Student: The target is a fumarate and nitrate reduction regulatory protein from Bacteroidota, possibly just one domain of it.

Target sequence: MAFDHVENADCAHCAKRFTNVFCNAQYDIMEEVNTEKICSSYKKGELIFKEGSRPHGVYCVNYGKIKLSKMGDDGKEQIIRLVKAGDPLGYRALLSGDGYSSSAMAIEDSGVCFIPKELFLGILQKDSILSLEMMKLLSDD

Starting minibinder: SLVSKLKKYLDEKFDYFTLLPRILSDRKLVVYIVYDDEKGNTKLLKVEIIAKKDGEFDVSYDEKNKDKISKKIIEEIKKFLKEQQ

Predicted starting complex, target first:
């Protein structure tokens, strides 16, 4: 087998914190996300994004579990946070305009959907409830 | 895995891209690459990779992208796959 086939990620579990907002948001916003998202499957140990890389969008964890980690000054990995289904991933760097401050790696088989930058920012402009949820996520970190 | 190796290979060659792999079957891989062209415009490149029984790979891509960055990405993907045979 040339590629290890894994069932494609489903947006139904994508960013459950967003899903609570999206479930109450207009149908057009949910339809646009489903049309433009790109969902990928990751095996345990596979990298979603690397520390220092430039973000082009935000990720929604559909299923599985992701660790965020960064390399310390001493060369040792430091685990920053665990990210699970329903949580967004990579939004901080996208909003700040900086490169990723940590690497994201699947610690079990995971499905993760990518939302392009312009779509995400446009949704935030259209949906003040989602914008408030993003502010809460940033303040809780 | 081959996807993980490809990602590492491209990460060493390019600084400003996002690779989004989608495995469609045991023989078909689609990679979406979000990158910035030489003018700073964000672009999307879709590359289809089909594994053949003889261990070779067929590579096809959307030719809408005319910029130098997309051409180099395609060249490096083909080079990587040839080294995997």
């Amino acid at each position: 087998m040339a590629f290890d086939h894994v069932e494609n990620a489903d947006c139904a579990h994508c960013a459950k914190r967003f899903t609570n907002v999206f479930c109450n948001a207009q149908y057009d916003i949910m339809e646009e996300v489903n049309t433009e998202k790109i969902c990928s499957s990751y095996k345990k140990g596979e990298l979603i994004f690397k520390e220092g890389s430039r973000p082009h969008g935000v990720y929604c964890v559909n299923y599985g579990k992701i660790k965020l980690s960064k390399m310390g000054d001493d060369g040792k990995e430091q685990i920053i946070r665990l990210v699970k289904a329903g949580d967004p991933l990579g939004y901080r760097a996208l909003l700040s305009g900086d490169g990723y401050s940590s690497s994201a790696m699947a610690i079990e088989d995971s499905g993760v959907c990518f939302i392009p930058k312009e779509l995400f920012l446009g949704i935030l402009q259209k949906d003040s409830i989602l914008s408030l949820e993003m502010m809460k996520l940033l303040s809780d970190d | 895995s081959l996807v993980s190796k490809l990602k590492k290979y491209l990460d060493e060659k390019f600084d400003y891209f996002t690779l989004l792999p989608r495995i469609l079957s045991d023989r078909k891989l689609v990679v979406y690459i979000v990158y910035d062209d030489e003018k700073g415009n964000t672009k999307l490149l879709k590359v289809e990779i089909i594994a053949k029984k003889d261990g070779e790979f067929d590579v096809s891509y959307d030719e809408k992208n005319k910029d130098k960055i997309s051409k180099k990405i395609i060249e490096e993907i083909k080079k990587f796959l040839k080294e995997q045979q």

Where is the site?

Tutor: It spans target strands carrying Ile38, Ser40 and Phe114, and loops carrying Phe3, Glu46, Arg54 and His56. Every structure here is computed, and each effect reflects a model's rating of the interface, not a measurement.

Student: What do the binder swaps Ser25Tyr, Asp26Trp and Asp36Thr do together?

Tutor: Predicted binding is greatly reduced, with no reliable pose. In the parent sequence, loop residue Asp26 makes backbone hydrogen bonds to target Ala2 and Phe3, and strand residue Asp36 forms a salt bridge with target Arg54. Lost charge or added bulk could be responsible.

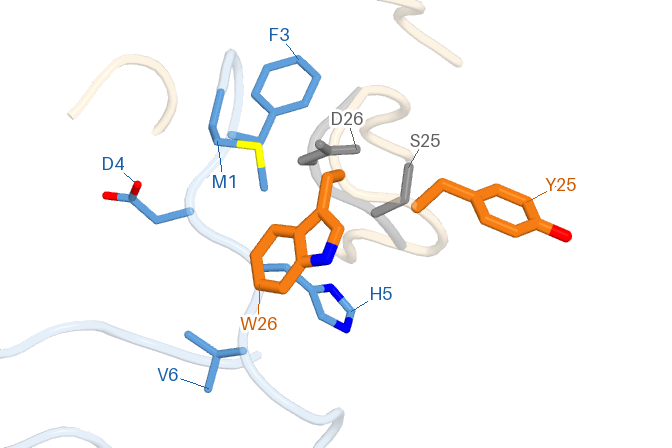
Asp26Trp and Ser25Tyr overlaid on the earlier pose near target Met1, Phe3 and His5, with old side chains gray, new ones orange and target residues blue. Dashes in these pictures mark polar contacts in a single prediction; the text goes by what most predictions agree on, which may be fewer bonds.

Student: And Phe17Lys, Pro21Thr and Asp36Leu?

Tutor: This candidate is a poorer predicted binder, and its placement is uncertain. The parent's Pro21, in the first strand, rests against target Ser40 and hydrogen-bonds to it through the backbone. Replacing it may disturb that fit, while leucine cannot keep Asp36's salt bridge.

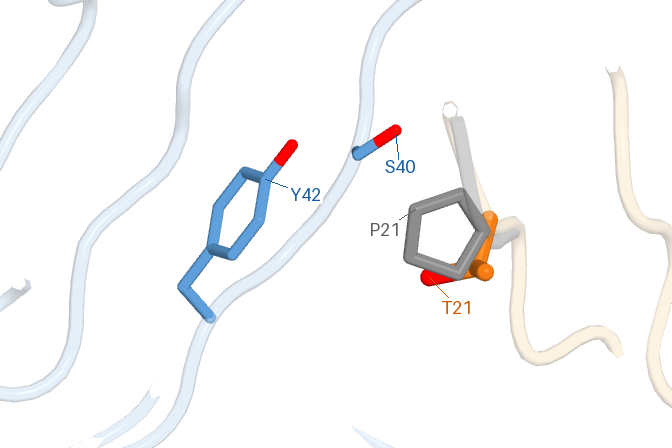
Pro21Thr overlaid on the earlier pose, beside target Ser40 and Tyr42.

Student: What about Tyr16Asp alone?

Tutor: Predicted binding is improved. The loop tyrosine simply leans on target Arg54; aspartate keeps that contact and adds a hydrogen bond to the arginine's backbone. A short, negative side chain seems to suit this positively charged spot. This becomes the parent sequence.

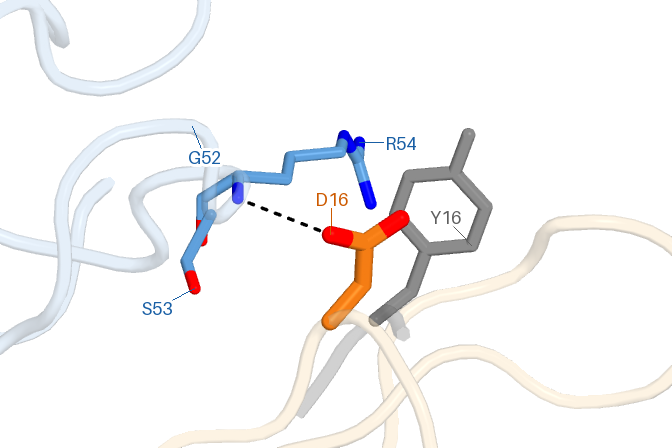
Tyr16Asp beside target Gly52, Ser53 and Arg54.

Student: Asp16Glu, Thr18Gln and Arg22Tyr?

Tutor: A large predicted loss, without a dependable pose. The parent's Thr18, on the first strand, hydrogen-bonds to target His56 and touches Phe114. Longer side chains at 16 and 18 may overshoot their partners, though the tyrosine could also contribute.

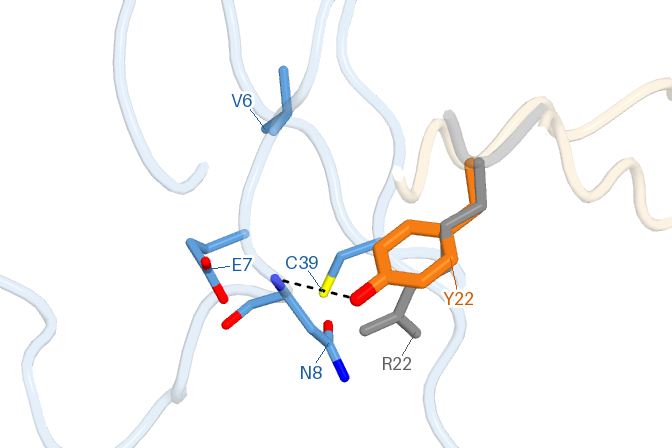
Arg22Tyr near target Asn8 and Cys39.

Student: How do Lys28Phe, Asp36Gly and Thr42Val fare?

Tutor: The candidate is much less likely to bind, by the model. Glycine gives up Asp36's bonds to target Arg54 and His56. Binder Asp16 takes over those partners but loses its hold on the arginine's backbone. Positions 28 and 42 stay marginal, so Asp36Gly is the likeliest cause.

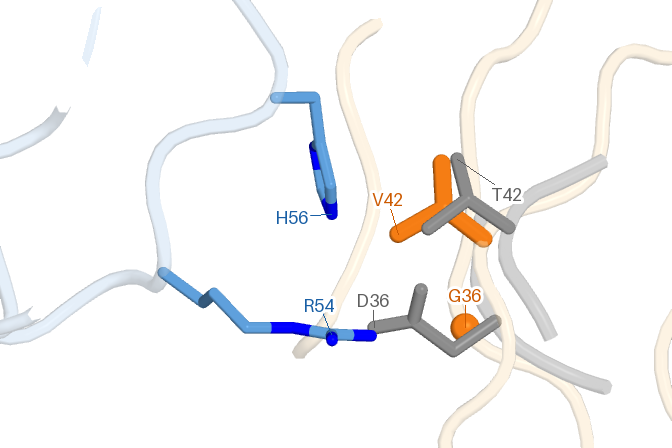
Asp36Gly and Thr42Val near target Arg54 and His56.

Student: And Thr42Ile by itself?

Tutor: Predicted binding is essentially unchanged, so the parent stays. On the third strand, isoleucine reaches target His56 and Lys117, where threonine only skims the surface. Extra contact need not bring extra benefit.

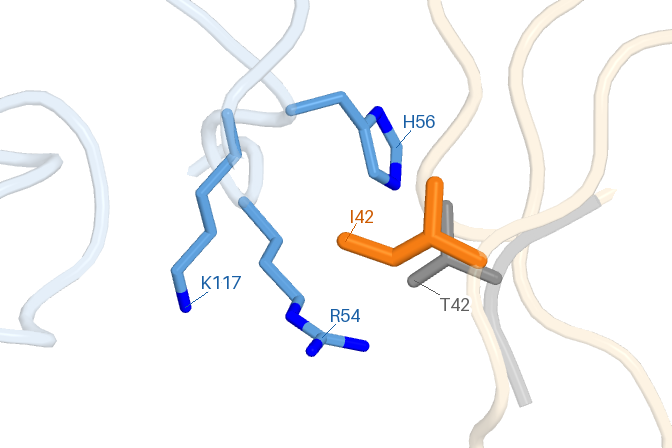
Thr42Ile near target Arg54, His56 and Lys117.

Student: Asp16Val, Pro21Gly and Leu29Met?

Tutor: Predicted binding falls sharply, and the model cannot place the binder with confidence. Valine lacks Asp16's hydrogen-bonding group, glycine may loosen the strand beside target Ser40, and methionine alters a contact with target Phe3. Their effects cannot be separated.

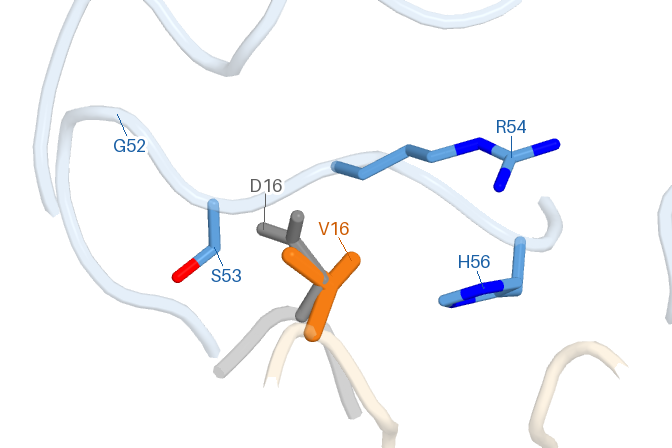
Asp16Val near target Ser53, Arg54 and His56.

Student: What happens with Ile23Gln, Ser25Gln and Arg27Gln?

Tutor: There is a predicted loss. The parent's Ile23 lies against target His5, while Ser25 and Arg27 graze target Phe3. None of the glutamines keeps a stable contact, suggesting that flexible polar groups fit poorly along this stretch.

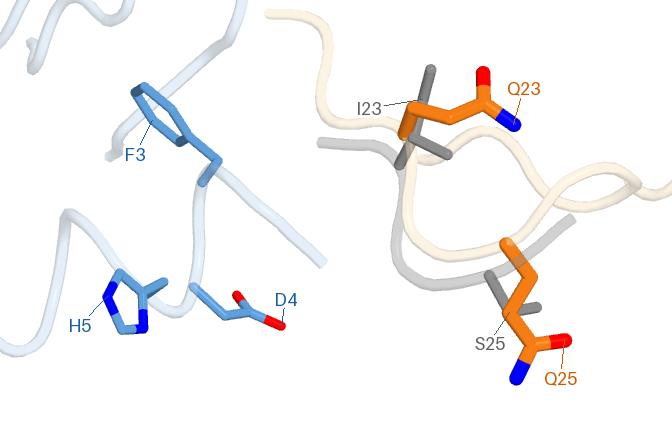
Ile23Gln and Ser25Gln near target Phe3, Asp4 and His5.

Student: Asp16Phe, Leu19Gln and Leu20Lys?

Tutor: This is a far poorer predicted binder, with no trustworthy pose. The parent's Leu20 sits on target Ile38 and Phe114, a hydrophobic patch where lysine's charge would probably be costly. Phenylalanine also removes Asp16's hydrogen-bonding group.

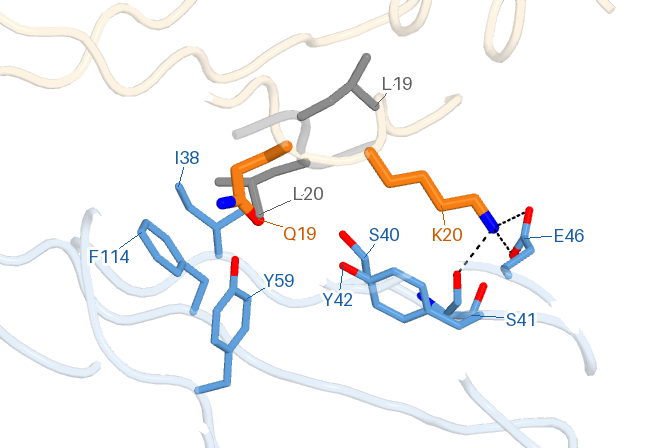
Leu20Lys and Leu19Gln near target Ile38, Tyr42 and Phe114.

Student: And Asp16Gly, Pro21Ala and Asp36Ser?

Tutor: Predicted binding is strongly reduced, and the pose is unresolved. Both aspartates facing target Arg54 disappear, along with the proline ring against target Ser40. The smaller replacements may not reach these partners.

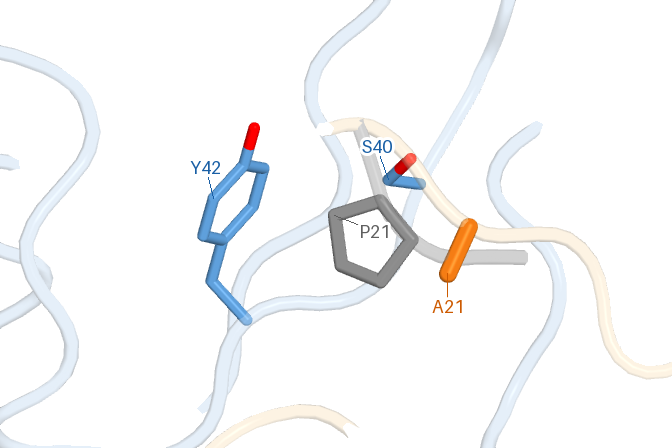
Pro21Ala beside target Ser40 and Tyr42.

Student: What about Asp16Gln, Leu20Phe and Asp26Tyr?

Tutor: The model finds binding much less likely and offers no firm pose. Phenylalanine keeps position 20 hydrophobic but may crowd target Ile38 and Phe114. That is unproven, since the aspartates facing target Arg54 and Phe3 change too.

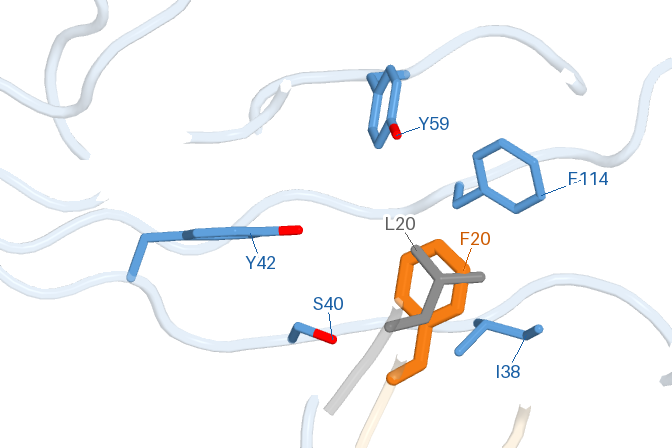
Leu20Phe near target Ile38, Tyr59 and Phe114.

Student: Arg22Gln, Tyr32Thr and Asp36Asn?

Tutor: A predicted gain, making this the parent sequence. Arg22 hardly meets the target, whereas glutamine lies against target Ile38 and hydrogen-bonds to the Cys39 backbone. On the second strand, Thr32 keeps tyrosine's contact with target Ile38, and Asn36 hydrogen-bonds to target Arg54 and His56. No single swap can be credited, but the salt bridge at 36 appears dispensable here.

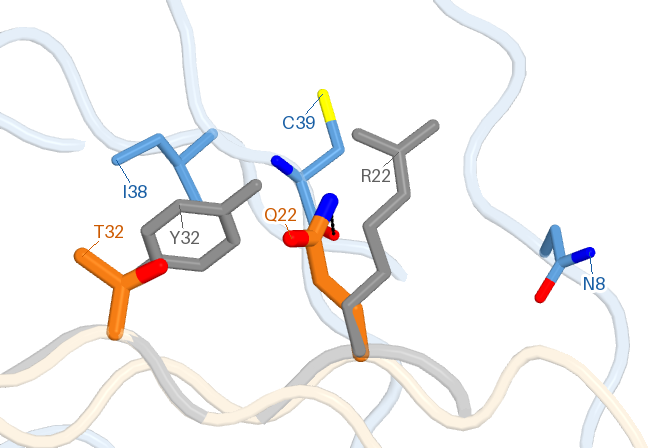
Arg22Gln and Tyr32Thr near target Asn8, Ile38 and Cys39.

Student: How about Ile23Val, Lys28Glu and Thr42Ile?

Tutor: Predicted binding stays about level, and the parent is kept. Val23 trades isoleucine's contact with target Asp4 for Phe3 and His5, adding a backbone hydrogen bond. Glu28 remains peripheral, and Ile42 again reaches target His56 and Lys117. The contacts don't explain why nothing is gained.

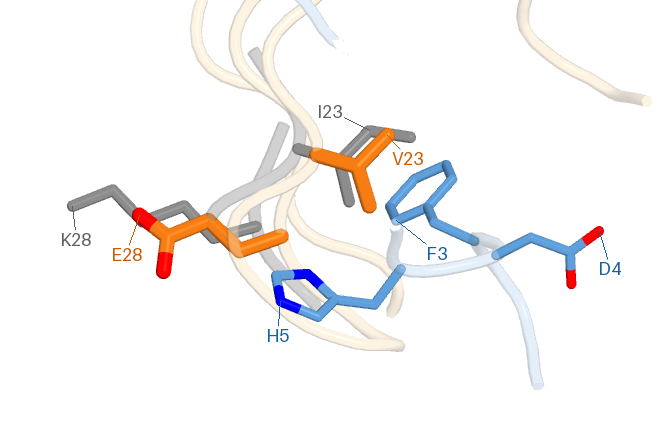
Ile23Val and Lys28Glu near target Phe3, Asp4 and His5.

Student: Ser25Thr, Arg27Leu and Leu29Phe?

Tutor: These bring a large predicted loss. The binder shifts, and none of the new residues holds the target. Binder Leu2 and Asp26 also let go of target Phe3, and Asn36 loses its bond to target Arg54, although Asp16 gains a salt bridge there. Extra bulk around the target's Phe3 may displace it.

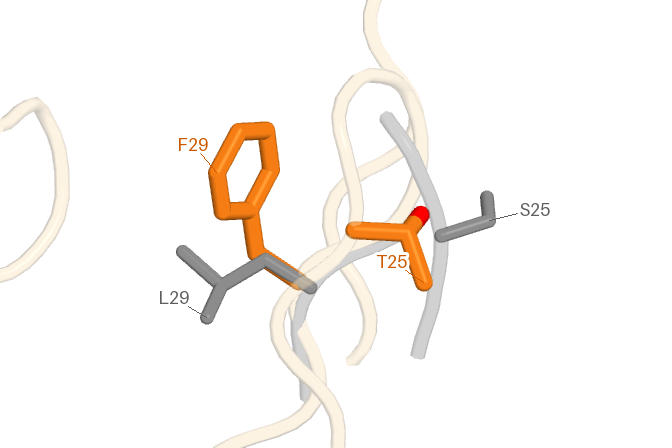
Ser25Thr and Leu29Phe, with the old binder overlaid on the new pose and no target residue near enough to draw.

Student: And Asp15Lys, Leu29Ala and Leu44Gln?

Tutor: The result is a better predicted binder, which becomes the parent sequence. Ala29, on the second strand, still touches target Phe3, and helix residue Val3 joins it. Binder Lys7 gains a hydrogen bond to the target Leu47 backbone, and Thr18 regains target Phe114. Alanine may allow closer seating, but it isn't tested alone, even if Lys15 and Gln44 make little or no contact.

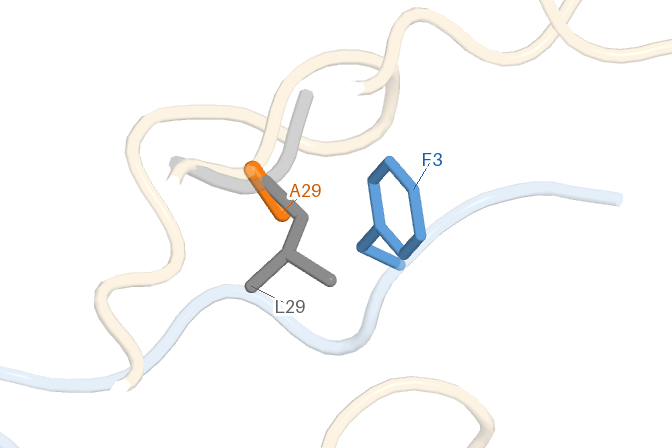
Leu29Ala beside target Phe3.

Student: What about Ser1Gly, Lys15Tyr and Thr32Val?

Tutor: Predicted binding is greatly reduced. Gly1 and Tyr15 have little or no target contact, and Val32 still meets target Ile38. Yet binder Thr18 loses its packing against target His56 and Phe114, and Gln22 its bond to target Cys39, while Val34 picks up Phe114. Threonine's hydroxyl might help position these neighbours, but the cause is unclear.

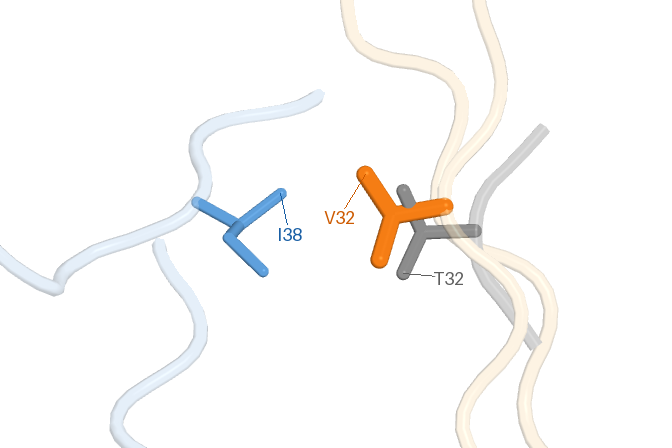
Thr32Val beside target Ile38.

Student: Which design is best overall?

Tutor: The one carrying Asp15Lys, Tyr16Asp, Arg22Gln, Leu29Ala, Tyr32Thr, Asp36Asn and Leu44Gln. It is a far better predicted binder than the start, with a confidently modelled interface.

Final sequence: SLVSKLKKYLDEKFKDFTLLPQILSDRKAVVTIVYNDEKGNTKQLKVEIIAKKDGEFDVSYDEKNKDKISKKIIEEIKKFLKEQQ

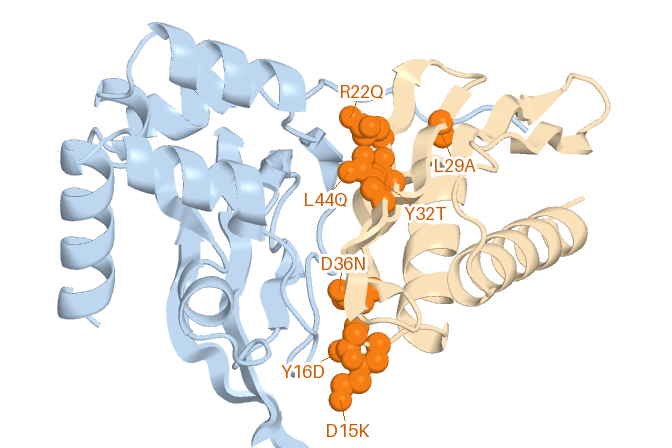
The final complex, with the target pale blue, the binder pale orange and side chains that differ from the start as orange spheres.

Student: So what does this target want from a binder?

Tutor: The predictions favor short polar side chains at binder positions 16, 18 and 36, such as aspartate, threonine and asparagine, hydrogen-bonding to the target's Arg54 and His56 loop. Along the target's strands, they favor binder Leu20 on the Ile38, Tyr59 and Phe114 patch, Pro21 at Ser40, Gln22 at the Cys39 backbone and Thr32 beside Ile38.

Around target Phe3, they favor modest hydrophobic groups, namely binder Leu2, Val3, Ala29 and Ile49, with Asp26's backbone bond and isoleucine or valine at 23 nearby. Binder Ser4 and Lys7 add hydrogen bonds to target Glu46 and Leu47.

They disfavor bulky rings at binder positions 25, 26 and 29, charge or extra bulk at 20, replacing Pro21, and removing hydrogen bonding at 16 or 36. Those cautions come mostly from combined swaps, so each remains an inference.